Student: How does a binder grip a site where exposed strands mix hydrophobic side chains with acidic ones? The target is a bacterial ATP synthase F1 complex delta/epsilon subunit N-terminal domain-containing protein, and the binder is a nanobody.

Target: MAVAGKLSLEVITPQGVAVREEVDSVVAPGVEGYLEVLPGHTTFLSALQVGQLSYVKDGQERFFRVGEGVLEVLEDRVLVLVESADPIENSGL

Starting nanobody: EVQLVESGGGLVQPGGSLRLSCAASGFTFSFYAMSWVRQAPGKGLEWVATIFRNPSYTDYVDSVKGRFTISRDNAKKSLYLQMNSLRAEDTAVYYCAKLVIGGGGPAYRGQGTLVTVSS

Here is the predicted structure of the unmutated complex.
Amino acid sequence: MAVAGKLSLEVITPQGVAVREEVDSVVAPGVEGYLEVLPGHTTFLSALQVGQLSYVKDGQERFFRVGEGVLEVLEDRVLVLVESADPIENSGL
Amino acid sequence: EVQLVESGGGLVQPGGSLRLSCAASGFTFSFYAMSWVRQAPGKGLEWVATIFRNPSYTDYVDSVKGRFTISRDNAKKSLYLQMNSLRAEDTAVYYCAKLVIGGGGPAYRGQGTLVTVSS
């Protein structure tokens, strides 16, 4: 069965929307370990701990340092509600 | 069929070192973030470390930072955990894991390898 489509990713903090992108995959720091989300019309909910969130868009992986929060997956929509989300350079700084 | 086979566990004194290995097959190893999780006697699973597709990105539970190093060799389809300065509280069965939601693949872990840290 081929995996098709994209995920709609939103990362929201008290300061506003940090990320609003159509992406291929998301990796997030679940409280019981890191989770990788792929398209597949899945429903899922997890608490998040402080750690690194990444996503792949157009072959490029981008990273954010995130605070505690919640990740919700519904029909290939990924909603991330976290205390903070700060970009990390993919190749340094 | 996805298979993950851990090895390298054993009995070691406090302050000692061990290197765990995980041989992966049945999936495209390089496409996924990979993790080590552990289960101490009588306790639930605890996440230990994760390595991303880009192996320069890793994360660790606080209790092992500076002591444990996760690494991967995508050509050999292998995941590693170098454990230094081992403590009694590191005693557990260690599992290599692939934790994916969606995409048609379930979460997998192997049978585990026992690490015992004791005088």
């Amino acid at each position: 069965m081929a995996v098709a489509g994209k995920l709609s990713l939103e990362v929201i903090t008290p300061q506003g929307v940090a990320v609003r992108e159509e992406v291929d995959s998301v990796v997030a720091p679940g409280v019981e370990g890191y989770l990788e989300v792929l398209p597949g019309h899945t429903t899922f909910l997890s608490a998040l701990q402080v750690g690194q969130l990444s996503y792949v868009k157009d072959g490029q992986e981008r990273f954010f340092r995130v605070g505690e929060g919640v990740l919700e997956v519904l029909e290939d929509r990924v909603l991330v509600l976290v205390e903070s989300a700060d970009p990390i350079e993919n190749s340094g700084l | 069929e996805v298979q993950l086979v851990e090895s390298g566990g054993g009995l070691v004194q406090p302050g000692g070192s061990l290197r765990l290995s995980c041989a992966a097959s049945g999936f495209t190893f390089s496409f996924y973030a990979m993790s080590w999780v552990r289960q101490a006697p009588g306790k639930g699973l605890e996440w230990v470390a994760t390595i991303f597709r880009n192996p320069s990105y890793t994360d660790y539970v606080d209790s092992v930072k500076g002591r444990f190093t996760i690494s991967r060799d995508n050509a050999k389809k292998s995941l590693y955990l170098q454990m230094n300065s081992l403590r009694a509280e590191d005693t557990a069965v260690y599992y290599c894991a692939k934790l994916v939601i969606g995409g048609g693949g379930p979460a997998y872990r192997g049978q585990g390898t026992l690490v015992t840290v004791s005088s």

Tutor: It has to cover nonpolar surface while giving buried polar groups partners. Every structure and binding effect here is computed rather than measured. Numbering runs sequentially along each chain, not by an antibody scheme. Each variant mutates the baseline, the best nanobody so far.

Student: Would p.Ser35Leu in CDR1 be expected to raise or lower binding?

Tutor: Lower it sharply, most likely. Ser35 only grazes target Tyr34, and with leucine no reliable complex emerges. There may be no room for the larger side chain.

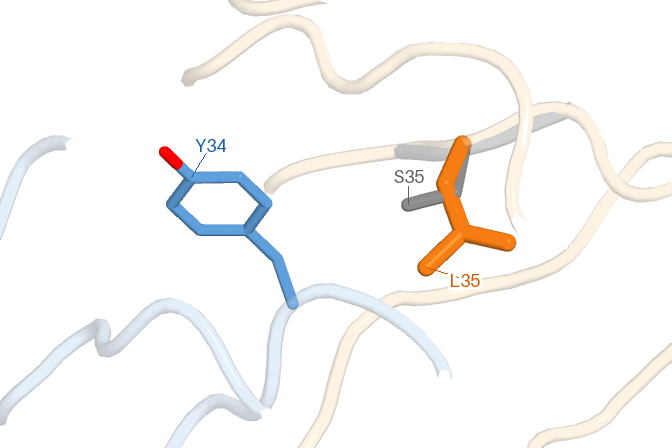
p.Ser35Leu overlaid on the baseline pose near target Tyr34, with the old side chain gray, the new one orange and target residues blue. Dashes in these pictures mark polar contacts in a single prediction; only those that persist from model to model count as bonds in the text.

Student: Does p.Leu99Phe in CDR3 improve binding?

Tutor: Yes, predicted binding rises, and this becomes the baseline. The backbone hydrogen bond with target Glu36 remains, while the side chain shifts from target Tyr34 to Leu35, which binder Ile101 stops contacting. The ring may fill this space better.

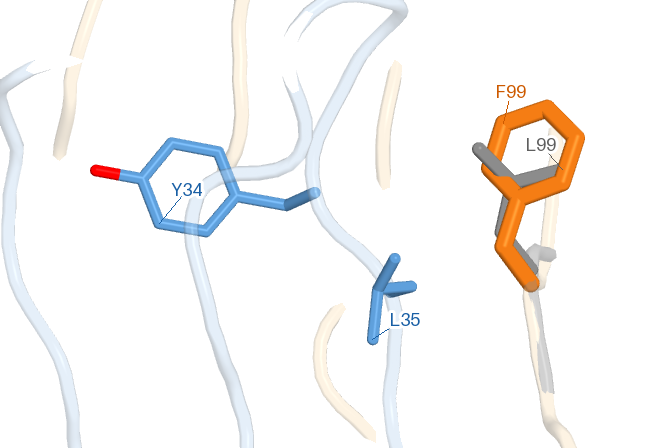
p.Leu99Phe with target Tyr34 and Leu35.

Student: Is p.Tyr32His in CDR1 a good or bad idea?

Tutor: Good: predicted affinity rises greatly, and it is carried forward. Tyrosine only brushes target Glu36 and Leu38, whereas histidine sits against Glu36 and hydrogen-bonds to it. That apparently outweighs losing binder Ala33's backbone bond to the same glutamate.

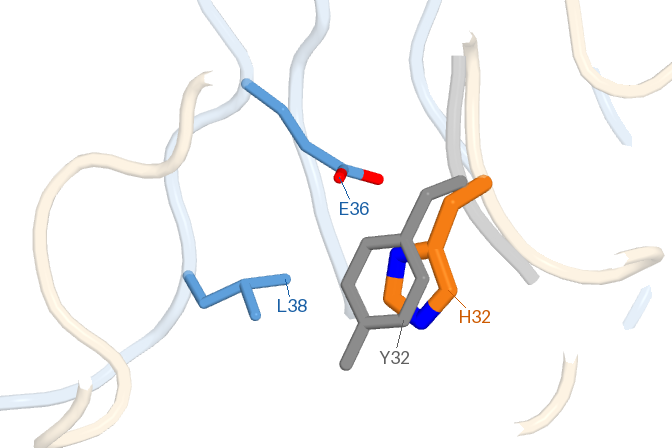
p.Tyr32His with target Glu36 and Leu38.

Student: Should p.Phe52Tyr in CDR2 raise or lower binding?

Tutor: Lower it greatly, by prediction. Phe52 nestles among target Val27, Tyr34, Gln52, Ser54 and Phe63, and the tyrosine variant cannot be placed with confidence. The added hydroxyl may crowd this pocket or be buried without a partner.

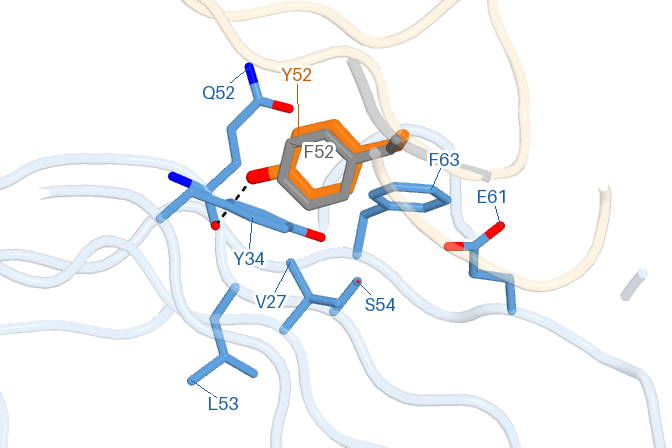
p.Phe52Tyr with target Val27, Tyr34, Gln52, Ser54 and Phe63.

Student: Does p.Arg53Tyr, next door, bind better?

Tutor: No, predicted binding is far worse. Arginine lies against target Val56 and Glu61. Tyrosine keeps both, touches target Val27 and Glu36, and hydrogen-bonds to Ser25 and Glu36. Those gains don't explain the fall, but losing a positive charge near Glu61 might.

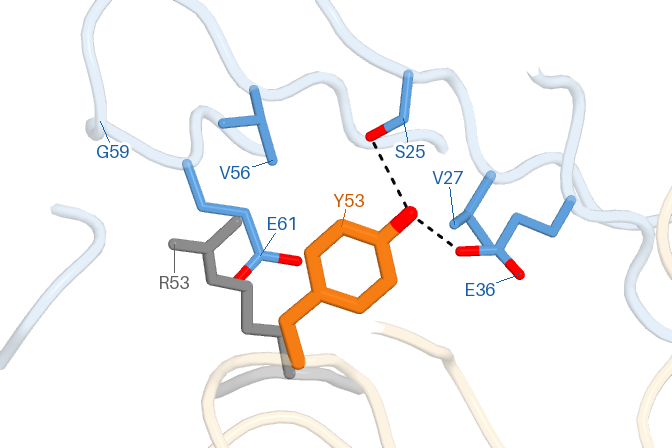
p.Arg53Tyr with target Ser25, Val27, Glu36, Val56 and Glu61.

Student: Is p.Gly103Ser in CDR3 helpful or harmful?

Tutor: Neither, really; modelled binding holds steady. Serine keeps the backbone bond with target Pro39 and adds a side-chain bond to that backbone, while binder Tyr57 loses contact with target Asn90. Glycine stays.

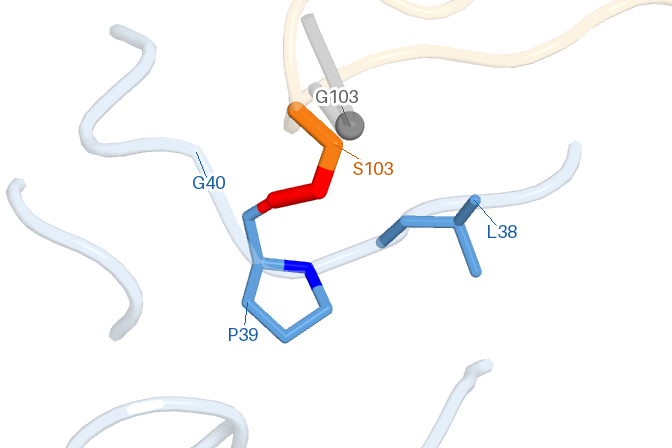
p.Gly103Ser with target Leu38, Pro39 and Gly40.

Student: Would p.Gly102Glu raise or lower binding?

Tutor: Neither; little change is expected. Glycine skims target Leu38, Pro39, Gly40 and Thr42. Glutamate settles against Leu38, but binder Gly103 loses its bond with Pro39, perhaps an even trade.

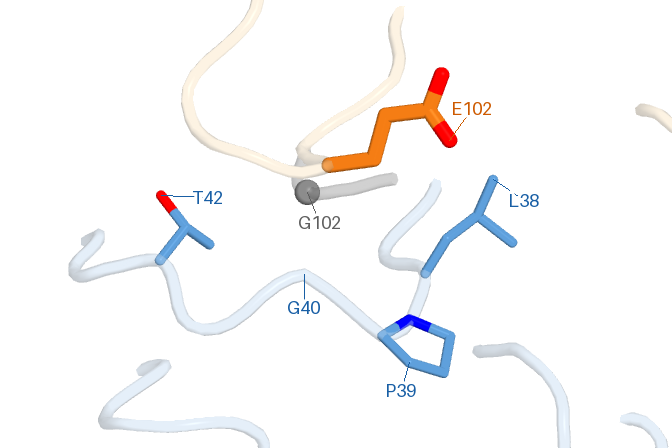
p.Gly102Glu with target Leu38, Pro39, Gly40 and Thr42.

Student: Does p.His32Lys strengthen binding?

Tutor: No, predicted binding weakens. The hydrogen bond to target Glu36 disappears, and lysine scarcely reaches Glu36 or Leu38. Histidine's geometry seems to matter more than simply offering the acid a positive charge.

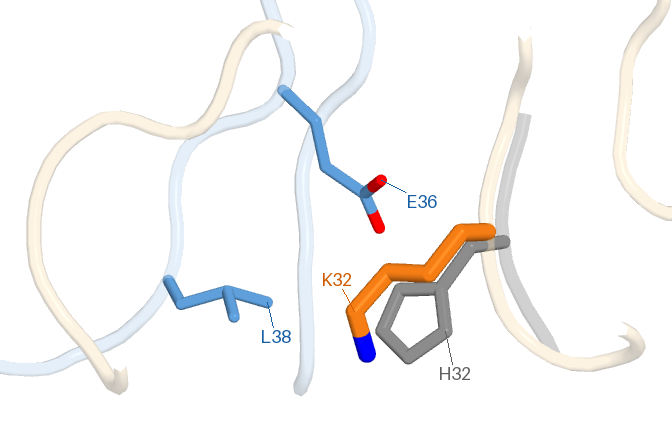
p.His32Lys with target Glu36 and Leu38.

Student: And p.Arg53Trp, good idea or bad?

Tutor: Bad; computed binding drops steeply. Tryptophan contacts target Val56 and Glu61 as arginine does, though binder Tyr57 leaves target Asn90. Again, a neutral ring seems a poor substitute for a flexible cation.

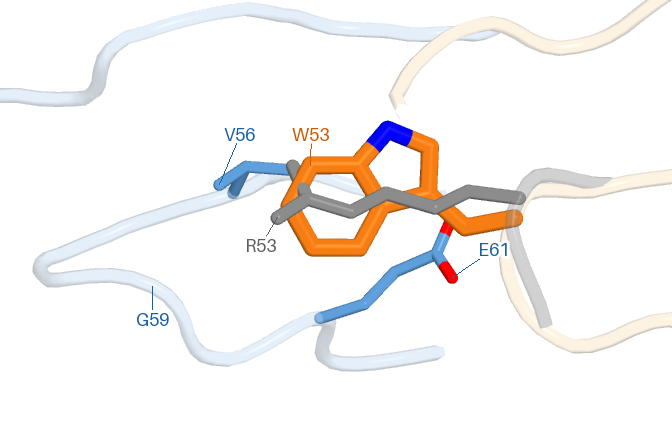
p.Arg53Trp with target Val56, Gly59 and Glu61.

Student: Which way would p.Ser56Asn in CDR2 move binding?

Tutor: Neither way appreciably, by prediction. Neither serine nor asparagine makes lasting contact with the target.

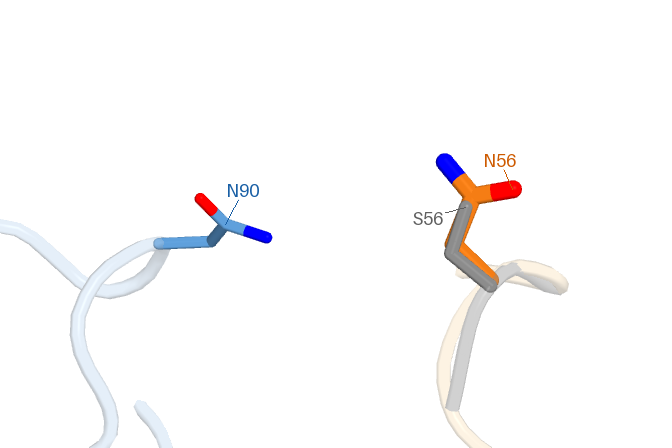
p.Ser56Asn with target Asn90.

Student: Does p.Ala33Val in CDR1 improve on the baseline?

Tutor: No, predicted binding stays about the same. Both side chains meet target Val27. With valine, binder Arg53 loses target Val56 and binder Asn54 loses its backbone bond to target Glu61, possibly offsetting any benefit of added bulk.

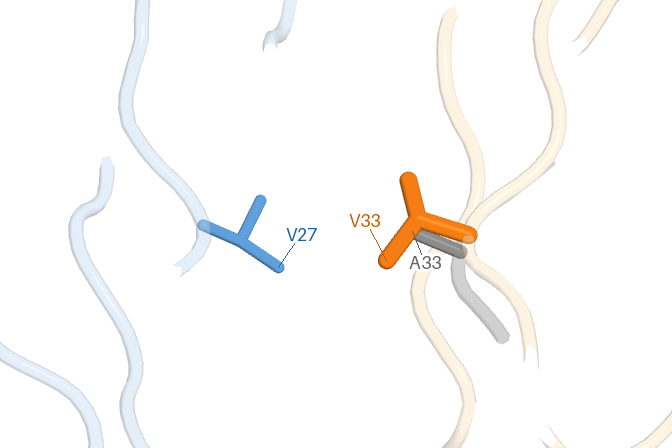
p.Ala33Val with target Val27.

Student: Is p.Arg53His good or bad for binding?

Tutor: Bad; predicted affinity falls a long way. Histidine hydrogen-bonds to target Glu61 but gives up Val56, and binder Tyr57 loses target Asn90. One bond apparently cannot replace arginine's reach and charge.

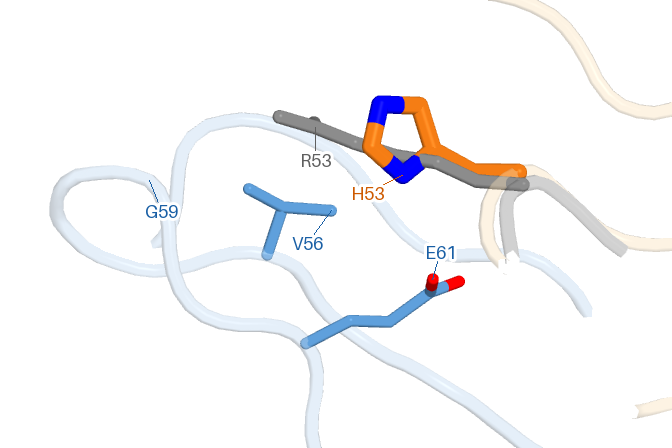
p.Arg53His with target Val56, Gly59 and Glu61.

Student: Would p.Asn54Tyr in CDR2 raise or lower binding?

Tutor: A large drop is expected. The backbone bond to target Glu61 survives, but asparagine's contact with target Phe63 passes to binder Pro55. The bulky ring may force the loop to sit differently.

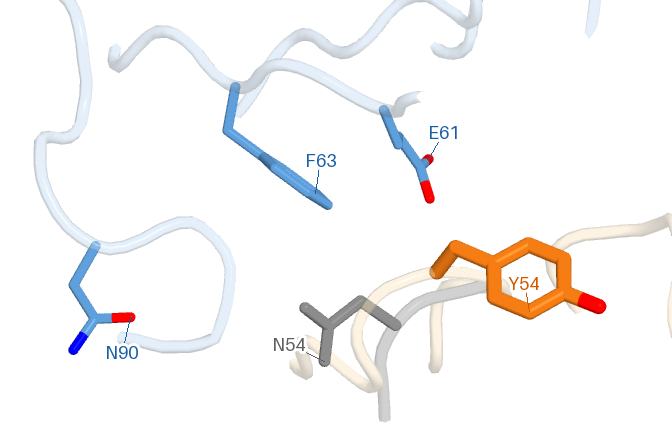
p.Asn54Tyr with target Glu61, Phe63 and Asn90.

Student: Does p.Gly102Val make it bind better?

Tutor: No, modelled binding is about level. Valine rests on target Leu38, and binder Gly104 gains a backbone bond to target Thr42. Against that, binder Gly103 and Tyr57 lose their contacts with target Pro39 and Asn90, respectively.

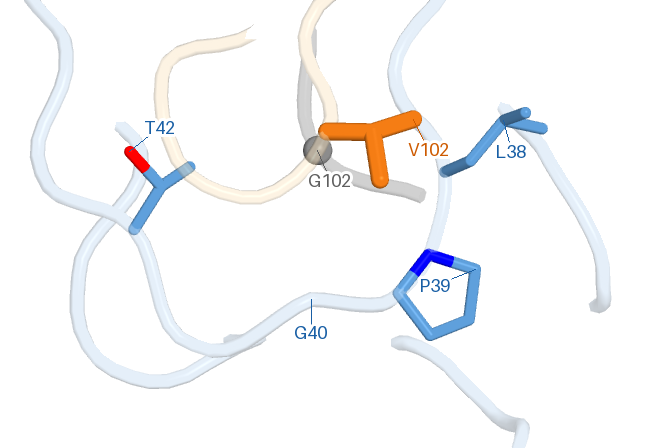
p.Gly102Val with target Leu38, Pro39, Gly40 and Thr42.

Student: Does p.Gly103Lys help or hurt?

Tutor: Neither; predicted binding holds. Lysine preserves the backbone bond with target Pro39, which needs no side chain, while binder Tyr57 parts from target Asn90.

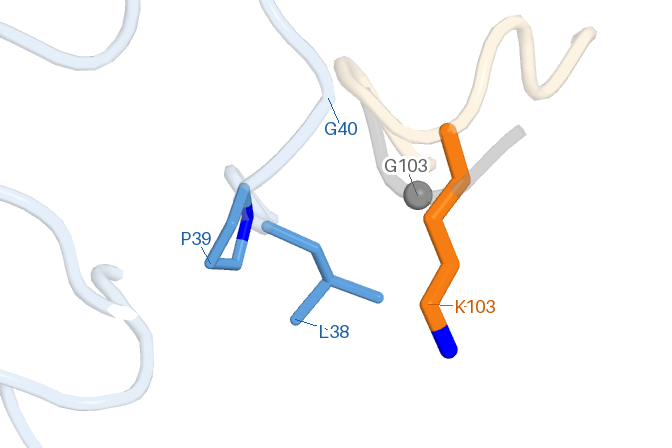
p.Gly103Lys with target Leu38, Pro39 and Gly40.

Student: Should p.Pro106Lys in CDR3 raise or lower binding?

Tutor: Raise it, by prediction, making this the baseline. Neither residue contacts the target steadily, so contacts don't explain the gain. A freer loop or distant attraction to the acidic target might contribute.

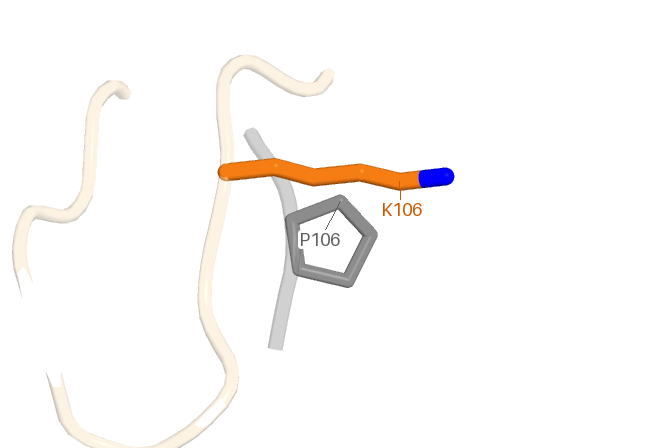
p.Pro106Lys, with no target residue near enough to draw.

Student: Does p.Gly103Asp improve binding?

Tutor: No, computed binding hardly moves, so glycine stays. Aspartate exchanges the backbone bond with target Pro39 for contact with Leu38, and binder Gly102 gains a backbone bond to target Thr42.

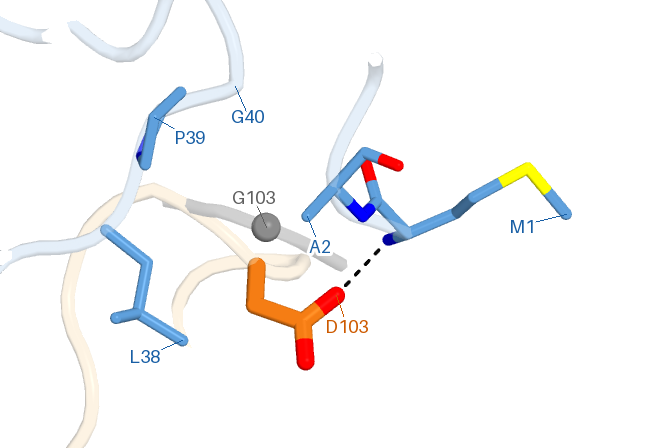
p.Gly103Asp with target Leu38, Pro39 and Gly40.

Student: Which design ranks best overall?

Tutor: The one combining p.Tyr32His, p.Leu99Phe and p.Pro106Lys. It is predicted to bind far better than the start, with a confidently modelled interface.

Its sequence: EVQLVESGGGLVQPGGSLRLSCAASGFTFSFHAMSWVRQAPGKGLEWVATIFRNPSYTDYVDSVKGRFTISRDNAKKSLYLQMNSLRAEDTAVYYCAKFVIGGGGKAYRGQGTLVTVSS

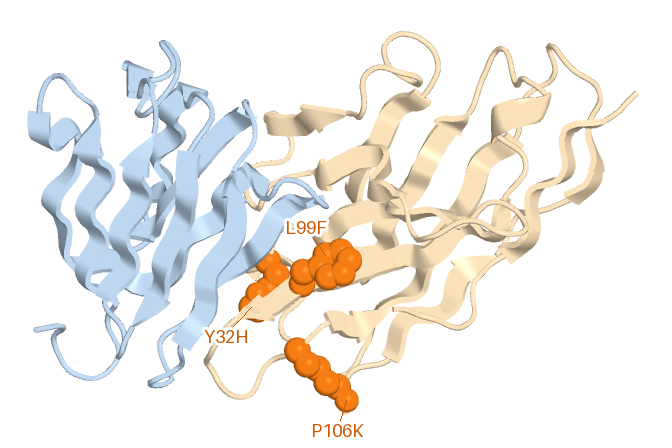
The final complex, with the target pale blue, the binder pale orange and side chains differing from the start as orange spheres.

Student: So what does this target want from a binder?

Tutor: The predictions favor histidine at binder position 32, hydrogen-bonded to target Glu36, and a CDR3 whose backbone pairs with target Glu36 and Leu38 through Phe99 and Ile101. Phenylalanine is preferred to leucine at 99, although its contact with target Leu35 does not persist in the final complex.

In CDR2, they favor Phe52 in the pocket by target Val27, Tyr34 and Phe63, a long, positive Arg53 beside target Glu61, and a compact Asn54 against target Phe63. Binder Trp47, Thr50 and Asp59 surround target Tyr34, though no variant tests them. Away from the interface, lysine outranks proline at binder position 106.

Binder positions 33, 56, 102 and 103 tolerate the mutations tried without predicted gain. The things to avoid are leucine's bulk at 35, a hydroxyl on the ring at 52, aromatic replacements at 53, tyrosine at 54, and trading His32 for lysine or tyrosine.